User: The target is a flavodoxin-like domain-containing protein from the Terrabacteria group.

Target sequence: MNYKVVYFSRTGTSKRVANKIADKLSCETVEINDYMNWKGLIGFIKGGYYASRNKEIEISLSGSVENSDEIVLVTPLWAGGPAPAVMSFLKKFPSDKVHLVVTSKGSTIKNHSSGYKSVTSIVRSNNNEDSAIEDLISNLSK

Starting minibinder: DYSEEELEELGEILIDLAKDFRKSELNPEFAEFALELLKDPSEENILEIAEKMKEEMIKMGLYDFPKDQ

Structure prediction before any mutation:
């Protein structure tokens, strides 16, 4: 199985988690970038709005996913679902080939939560990161 | 500081979000307060509702920021 770990990260949490998973899988990471300003009060409100309305935004990737059979996709939780950049990526990549990993402080995914090959919740207040990653890696092993 | 165009966009977004809160019964008292205040979409009213909406979204876990990440 040829995996890549694809991620979007605003503040670095999903990036750190993505790097940890990629190290354990000995595979490359691919960053999803957008061209939005999510800073400040306006950025916060727009981010929640875009996520809740599933508004498509322009994105770019730091690498290719064309040679990957399945991917691990790491996203922060925005308005109960994946970040807008991740949702835009998913419009072009089959979700049933995606192992979704959602990073959050205290909440779990409520929107756009089905159709993936697997879903892993890493919730900081539950202190479950290491166990959740080990479970994911075990499930990816054949 | 915010431009006139940024404030207009924010006002429209806040109205839509308040309607979502009302429709889903997520703090309907706040939703009605926000919609009533935004009938007059002055900068002061827009920014007041924006701050309160941010707090409501955080409180409900709908937009969950990791600290210093």
């Amino acid at each position: 199985m040829n995996y890549k770990v694809v991620y979007f990260s605003r503040t670095g949490t999903s990036k750190r988690v993505a790097n940890k998973i990629a190290d354990k899988l000995s595979c490359e990471t691919v960053e999803i970038n957008d061209y939005m300003n999510w800073k400040g009060l306006i950025g916060f409100i727009k981010g929640g709005y875009y996520a809740s309305r599933n508004k498509e935004i322009e994105i770019s990737l730091s690498g290719s996913v064309e040679n990957s059979d399945e991917i691990v996709l790491v996203t922060p939780l925005w308005a109960g679902g994946p970040a807008p950049a991740v949702m835009s990526f998913l419009k072009k990549f089959p979700s049933d080939k995606v192992h979704l990993v959602v990073t959050s402080k205290g909440s779990t995914i409520k929107n756009h939560s089905s159709g993936y090959k697997s879903v892993t919740s890493i919730v900081r207040s539950n202190n479950n990161e290491d166990s959740a990653i080990e479970d994911l890696i075990s499930n990816l092993s054949k | 500081d915010y431009s006139e165009e940024e404030l207009e966009e924010l006002g429209e977004i806040l109205i839509d979000l308040a309607k979502d809160f009302r429709k889903s019964e997520l703090n309907p008292e706040f939703a009605e307060f926000a919609l009533e205040l935004l009938k007059d979409p002055s900068e002061e009213n827009i920014l007041e509702i924006a701050e309160k909406m941010k707090e409501e979204m955080i409180k409900m876990g709908l937009y969950d920021f990791p600290k210093d990440q």

Model: All structures and binding changes here are computational predictions, not measurements.

User: What is your verdict on K54M+F65Y in the binder: a help, a hindrance, or neither?

Model: Neither, by the prediction, so the starting design remains the baseline. In the binder's third helix, Met54 lies against target Leu41 and Phe44 just as Lys54 does, which suggests that the carbon chain matters more here than the charge. In the fourth helix, Tyr65 keeps Phe65's contact with target Phe44 but loses the one with Arg10.

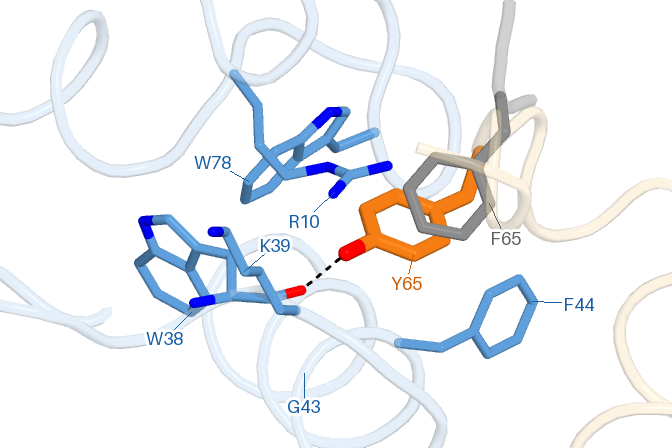
F65Y near target Arg10, Trp38, Phe44 and Trp78, with the old side chain gray, the new one orange and target residues blue. Only one of the repeated predictions is pictured each time, with dashes for its possible hydrogen bonds; a bond that most other predictions lack is treated as absent in the text.

User: Does M57R+P66F show enhanced affinity over the baseline?

Model: No, predicted affinity is diminished, and the edits are dropped. Binder Met57 rests on target Phe44 and Gly48, whereas Arg57 finds no steady partner, perhaps because a charge suits this nonpolar patch poorly. Binder position 66 only grazes the target, at Thr11 as proline and at Arg10 as phenylalanine.

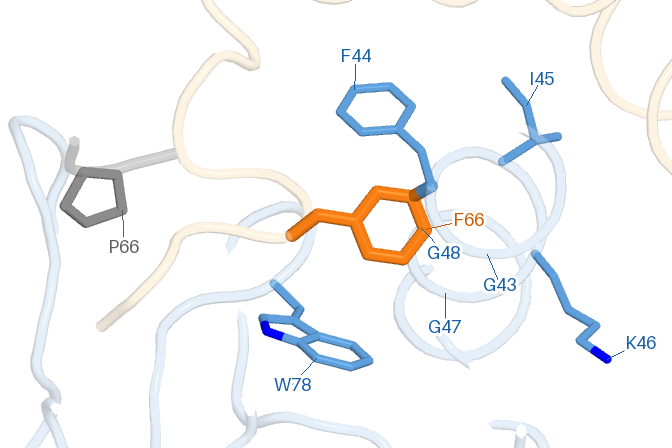
P66F near target Gly43, Phe44 and Trp78, with the old binder laid onto the new pose.

User: Does I13Q+Y63F retain less affinity than the baseline?

Model: No, it is predicted to hold more, and it becomes the baseline. Binder Tyr63 touches target Phe44 and Trp78, while Phe63 also reaches Gly47, Gly48 and Ala79. Losing the hydroxyl may let the ring settle into this nonpolar pocket. In the binder's first helix, Gln13 keeps Ile13's contact with target Tyr49, and neighboring Leu14 now meets target Ile45. Neither edit can take sole credit.

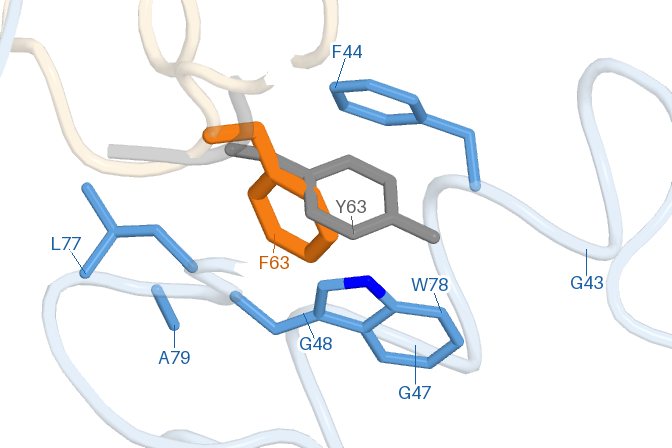
Y63F among target Phe44, Gly47, Gly48, Trp78 and Ala79.

User: Describe how E6L+L47Y binds compared with the baseline.

Model: It is predicted to bind more weakly and is set aside. Binder Glu6 leans on target Ile42, which Leu6 hardly reaches, and binder Met57 loses target Gly48. Binder position 47 only brushes target Leu41 as either leucine or tyrosine, so the larger ring adds no real packing.

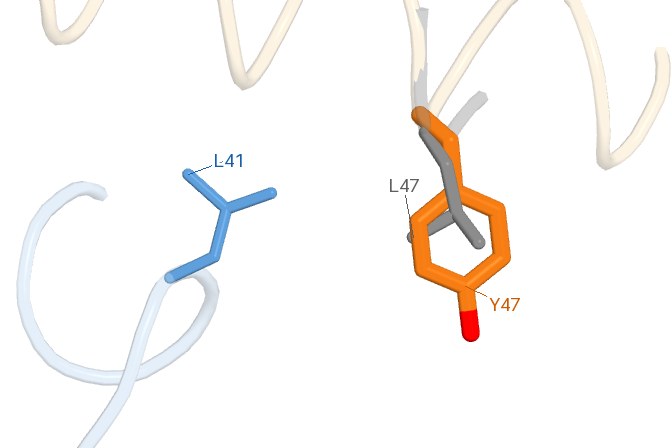
L47Y beside target Leu41.

User: What outcome would you anticipate from L10F+D64L?

Model: A large predicted decline, so the baseline stays. Binder Asp64 hydrogen-bonds to the target loop of Lys105, Gly106 and Ser107. Leu64, whose side chain cannot form such bonds, lies against target Phe44, Gly48 and Ala79 instead. Binder Phe10 adds target Ile42 and Lys46 to Leu10's contact with Ile45, but binder Leu14 loses Ile45. The missing polar anchor is a plausible cause, though both edits may contribute.

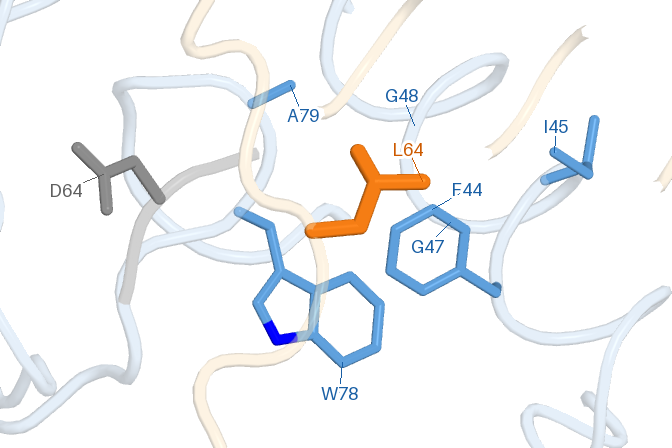
D64L near target Phe44, Gly48 and Ala79, with the old binder laid onto the new pose.

User: Is binding lost with Q13I+D16E?

Model: Yes, predicted binding declines, and neither edit is kept. Binder Glu16 forms a salt bridge with target Arg53 but gives up Asp16's hydrogen bond to Tyr49. Binder Ile13 touches target Lys46 as well as Tyr49. Elsewhere, binder Asp64 loses its backbone bond to target Lys105. The new contacts apparently do not make up for the losses.

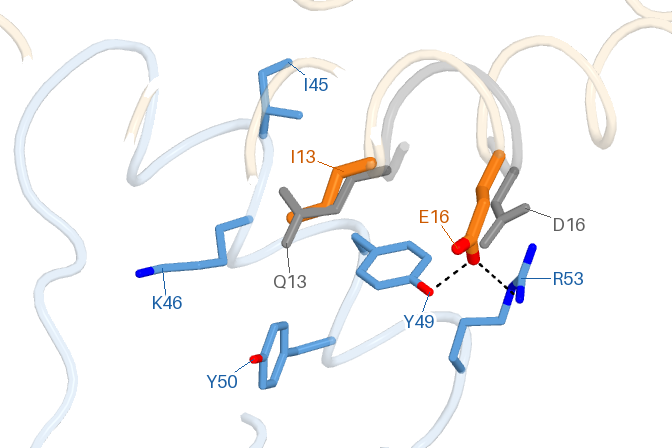
Q13I+D16E beside target Lys46, Tyr49 and Arg53.

User: Is F63K+F65I a help, a hindrance, or neither?

Model: A predicted hindrance, so the baseline holds. Binder Lys63 still touches target Phe44 and Trp78 and hydrogen-bonds to the Phe44 backbone, but it loses Phe63's contacts with Gly47, Gly48 and Ala79. A charge in that pocket is probably costly. Binder Ile65 keeps Phe65's contact with target Trp78 and adds Phe44.

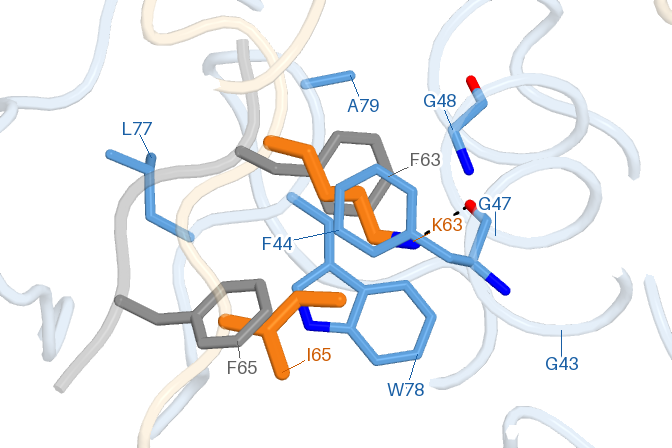
F63K+F65I near target Phe44, Gly47, Trp78 and Ala79.

User: Does L10W+L47V enhance affinity over the baseline?

Model: No, predicted affinity is greatly diminished, and the pair is discarded. The variant has no reliable placement on the target, so its contacts cannot explain the result. In the baseline, binder Leu10 sits on target Ile45 while Leu47 scarcely meets target Leu41. Tryptophan may fit poorly at position 10, but that is conjecture.

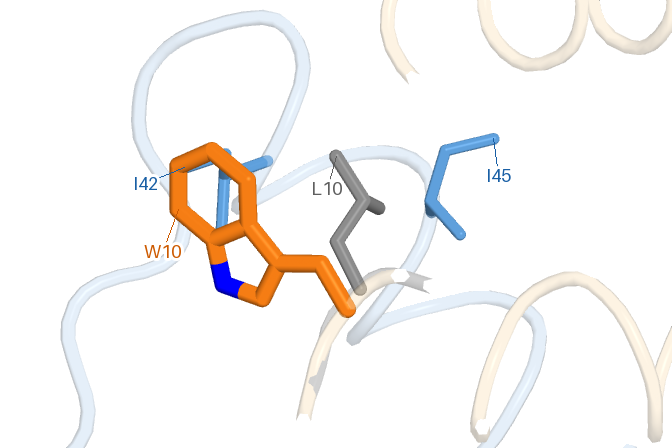
L10W near target Ile42 and Ile45, with the variant laid onto the earlier design's pose.

User: Does A50L+Q69G retain less affinity than the baseline?

Model: Yes, far less in the prediction, so the baseline stands. Binder Ala50 sits against target Leu41, and the terminal Gln69 hydrogen-bonds with target Arg10, Thr11 and Thr103. How the variant docks is uncertain. Leucine might crowd the helix contact, and glycine might loosen the tail.

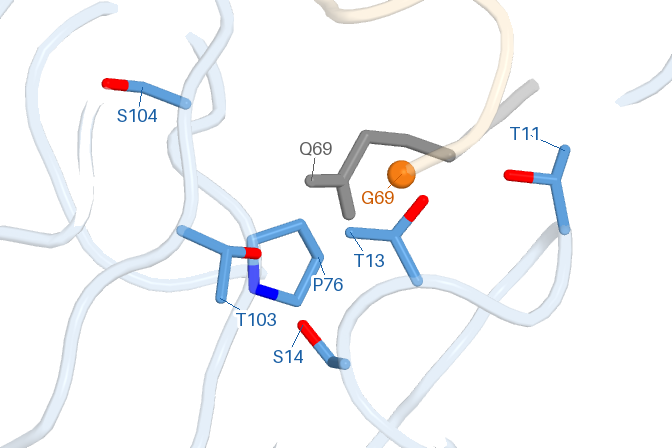
Q69G near target Thr11, Thr13, Pro76 and Thr103.

User: How does L62Y+F63H bind compared with the baseline?

Model: It is predicted to bind about as well, and the baseline is unchanged. Like Leu62, binder Tyr62 touches target Ala79 and bonds to Ala79 and Gly80 through its backbone, which may explain why the swap is tolerated. Binder His63 keeps target Phe44 and Gly47 but loses Gly48, Trp78 and Ala79. The contacts do not explain why that costs so little.

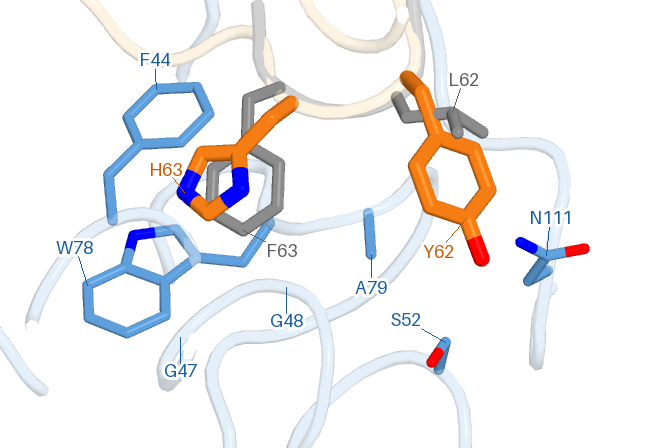
L62Y+F63H near target Phe44, Gly47, Trp78 and Ala79.

User: What would you expect from M53V+D64S?

Model: A steep decline in predicted binding, so neither edit carries forward. Binder Val53 touches target Ile45 as Met53 does. Binder Ser64, however, bonds to target Leu77 and touches Ser104, leaving behind Asp64's bonds to Lys105, Gly106 and Ser107. This round again suggests that aspartate suits that loop, although the edit is not isolated.

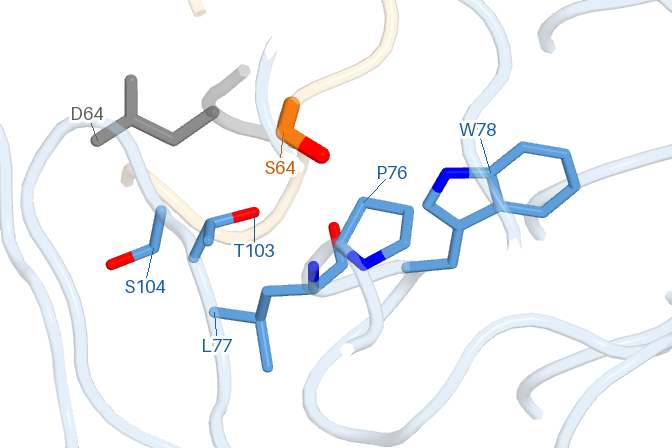
D64S near target Leu77 and Ser104, with the old binder laid onto the new pose.

User: Is binding lost with L47E+P66F?

Model: Yes, predicted binding falls sharply, and the baseline stays. Here binder Pro66 nestles against target Thr13, Ser104, Lys105 and Arg124, whereas Phe66 merely skims Arg10. Binder Glu47, like Leu47, hardly touches target Leu41. In this setting the ring seems to surrender proline's contacts without replacing them, though the new charge may also matter.

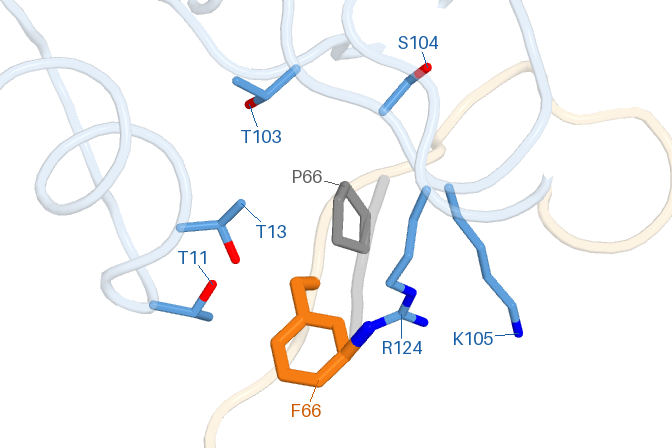
P66F near target Thr13, Ser104, Lys105 and Arg124.

User: What is your verdict on F63M+F65G?

Model: A predicted help, and this becomes the baseline. Binder Met63 keeps the pocket nonpolar, touching target Phe44, Gly48 and Trp78, though not Gly47 or Ala79. Binder Gly65 gives up Phe65's contact with target Trp78. Elsewhere, binder Asp16 gains a salt bridge to target Arg53, and binder Gly61 a hydrogen bond to target Ser107. The edited positions' own contacts do not explain the gain, but added flexibility may let the binder seat better.

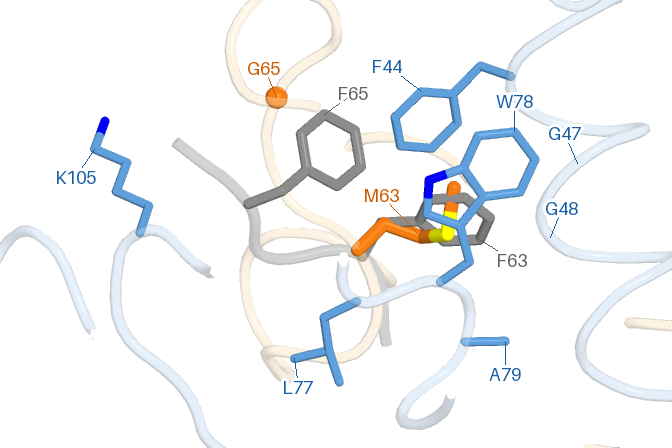
F63M+F65G near target Phe44, Gly48, Leu77 and Trp78.

User: Does L10A+Q69N show enhanced affinity over the baseline?

Model: No, computed affinity is much diminished, and both edits are dropped. No dependable bound structure emerges, so any explanation is tentative. Binder Ala10 may be too short to reach target Ile45 as Leu10 does. Likewise, Asn69 may miss the hydrogen bonds that Gln69 makes to target Arg10 and Trp78.

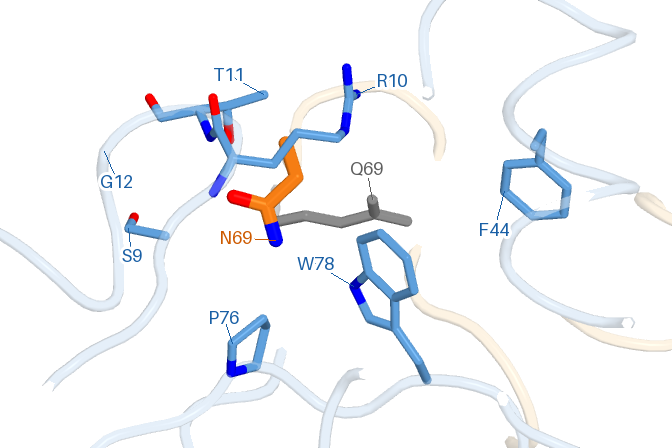
Q69N near target Arg10, Thr11 and Trp78, with the variant laid onto the earlier design's pose.

User: Does L47D+A50I retain less affinity than the baseline?

Model: Yes, it is predicted to retain far less and is not kept. In the baseline, binder Ala50 meets target Leu41, with binder Leu47 at the fringe. The variant cannot be placed with any certainty. As with leucine earlier, isoleucine may be too bulky at position 50, while aspartate could destabilize the binder's third helix.

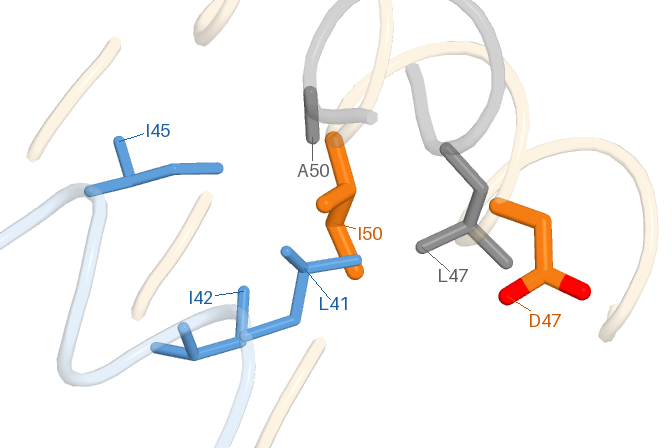
L47D+A50I near target Leu41, Ile42 and Ile45.

User: Describe how P66F+K67L binds compared with the baseline.

Model: It is predicted to bind more tightly and becomes the baseline. Binder Phe66 keeps Pro66's backbone bond to target Arg10 and adds packing against Arg10, Trp38, Gly43, Phe44 and Trp78, an aromatic-rich patch well suited to a ring. Binder Leu67 trades Lys67's backbone bond to target Thr11 for contact with Phe44. P66F also appears in two losing rounds, so context seems to matter: binder Met63, Gly65 or Leu67 may help the ring reach this site.

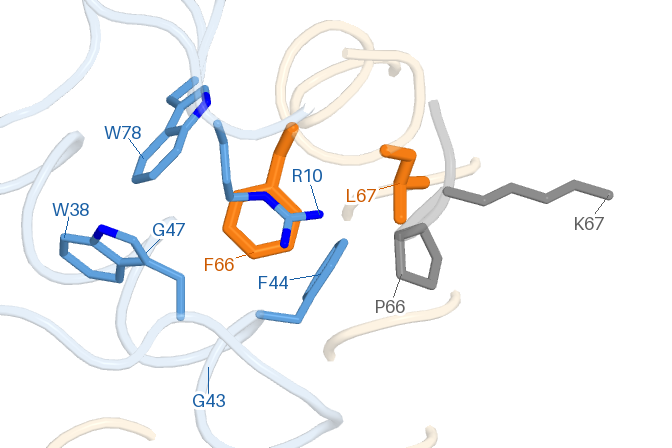
P66F+K67L near target Arg10, Trp38, Phe44 and Trp78, with the old binder laid onto the new pose.

User: What outcome would you anticipate from E51M+G65I?

Model: A large predicted decline, so the baseline remains. Binder Met51 touches target Leu41 just as Glu51 does. Binder Gly65 now has a backbone hydrogen bond to target Leu77, whereas Ile65 makes no lasting contact. A branched side chain may hinder a backbone shape that glycine adopts easily, though E51M could share the blame.

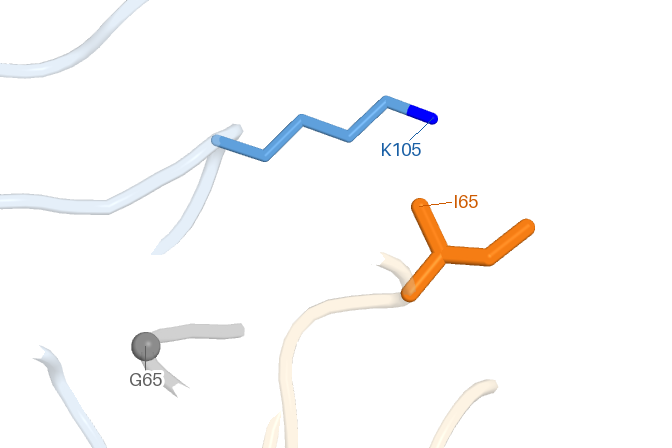
G65I near target Lys105, with the old binder laid onto the new pose.

User: Which design is best overall?

Model: The one carrying I13Q+Y63M+F65G+P66F+K67L relative to the start. It is predicted to bind far better than the starting design, with a confidently modelled interface.

Its sequence: DYSEEELEELGEQLIDLAKDFRKSELNPEFAEFALELLKDPSEENILEIAEKMKEEMIKMGLMDGFLDQ

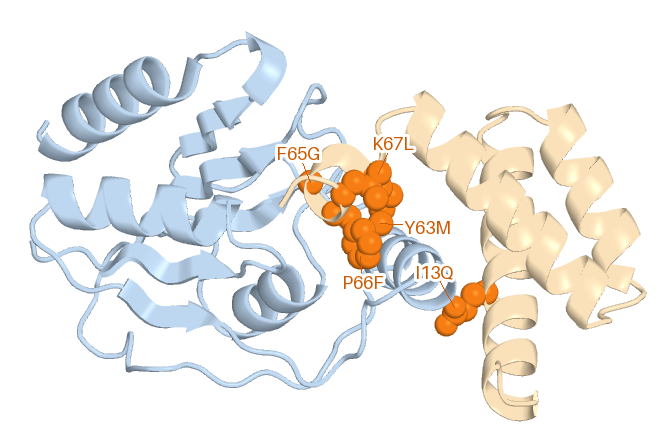
The final complex, with the target pale blue, the binder pale orange and side chains that differ from the start as orange spheres.

User: What does this target want from a binder?

Model: The predictions favor nonpolar cover for the target helix bearing Leu41, Phe44 and Ile45, supplied by binder Leu10, Leu14, a small Ala50, Met53, Met57 and Ile58. At the polar edge, binder Gln13 and Asp16 meet target Tyr49, and binder Asp20 pairs with target Arg53.

Toward the binder's C-terminus, they favor methionine or phenylalanine at 63 against target Phe44 and Trp78, and aspartate at 64 for target Gly106 and Ser107. Backbone bonds link binder position 62 to target Ala79 and Gly80, binder Gly65 to target Leu77, and binder Gln69 to target Thr11. Flanked by Gly65 and Leu67, binder Phe66 fills the target's aromatic patch.

Because the edits come in pairs, the cautions are inferences. The predictions disfavor a positive charge at binder position 57 or 63, bulk at 50, isoleucine at 65, and the tested replacements for Leu10, Leu47, Asp64 and Gln69.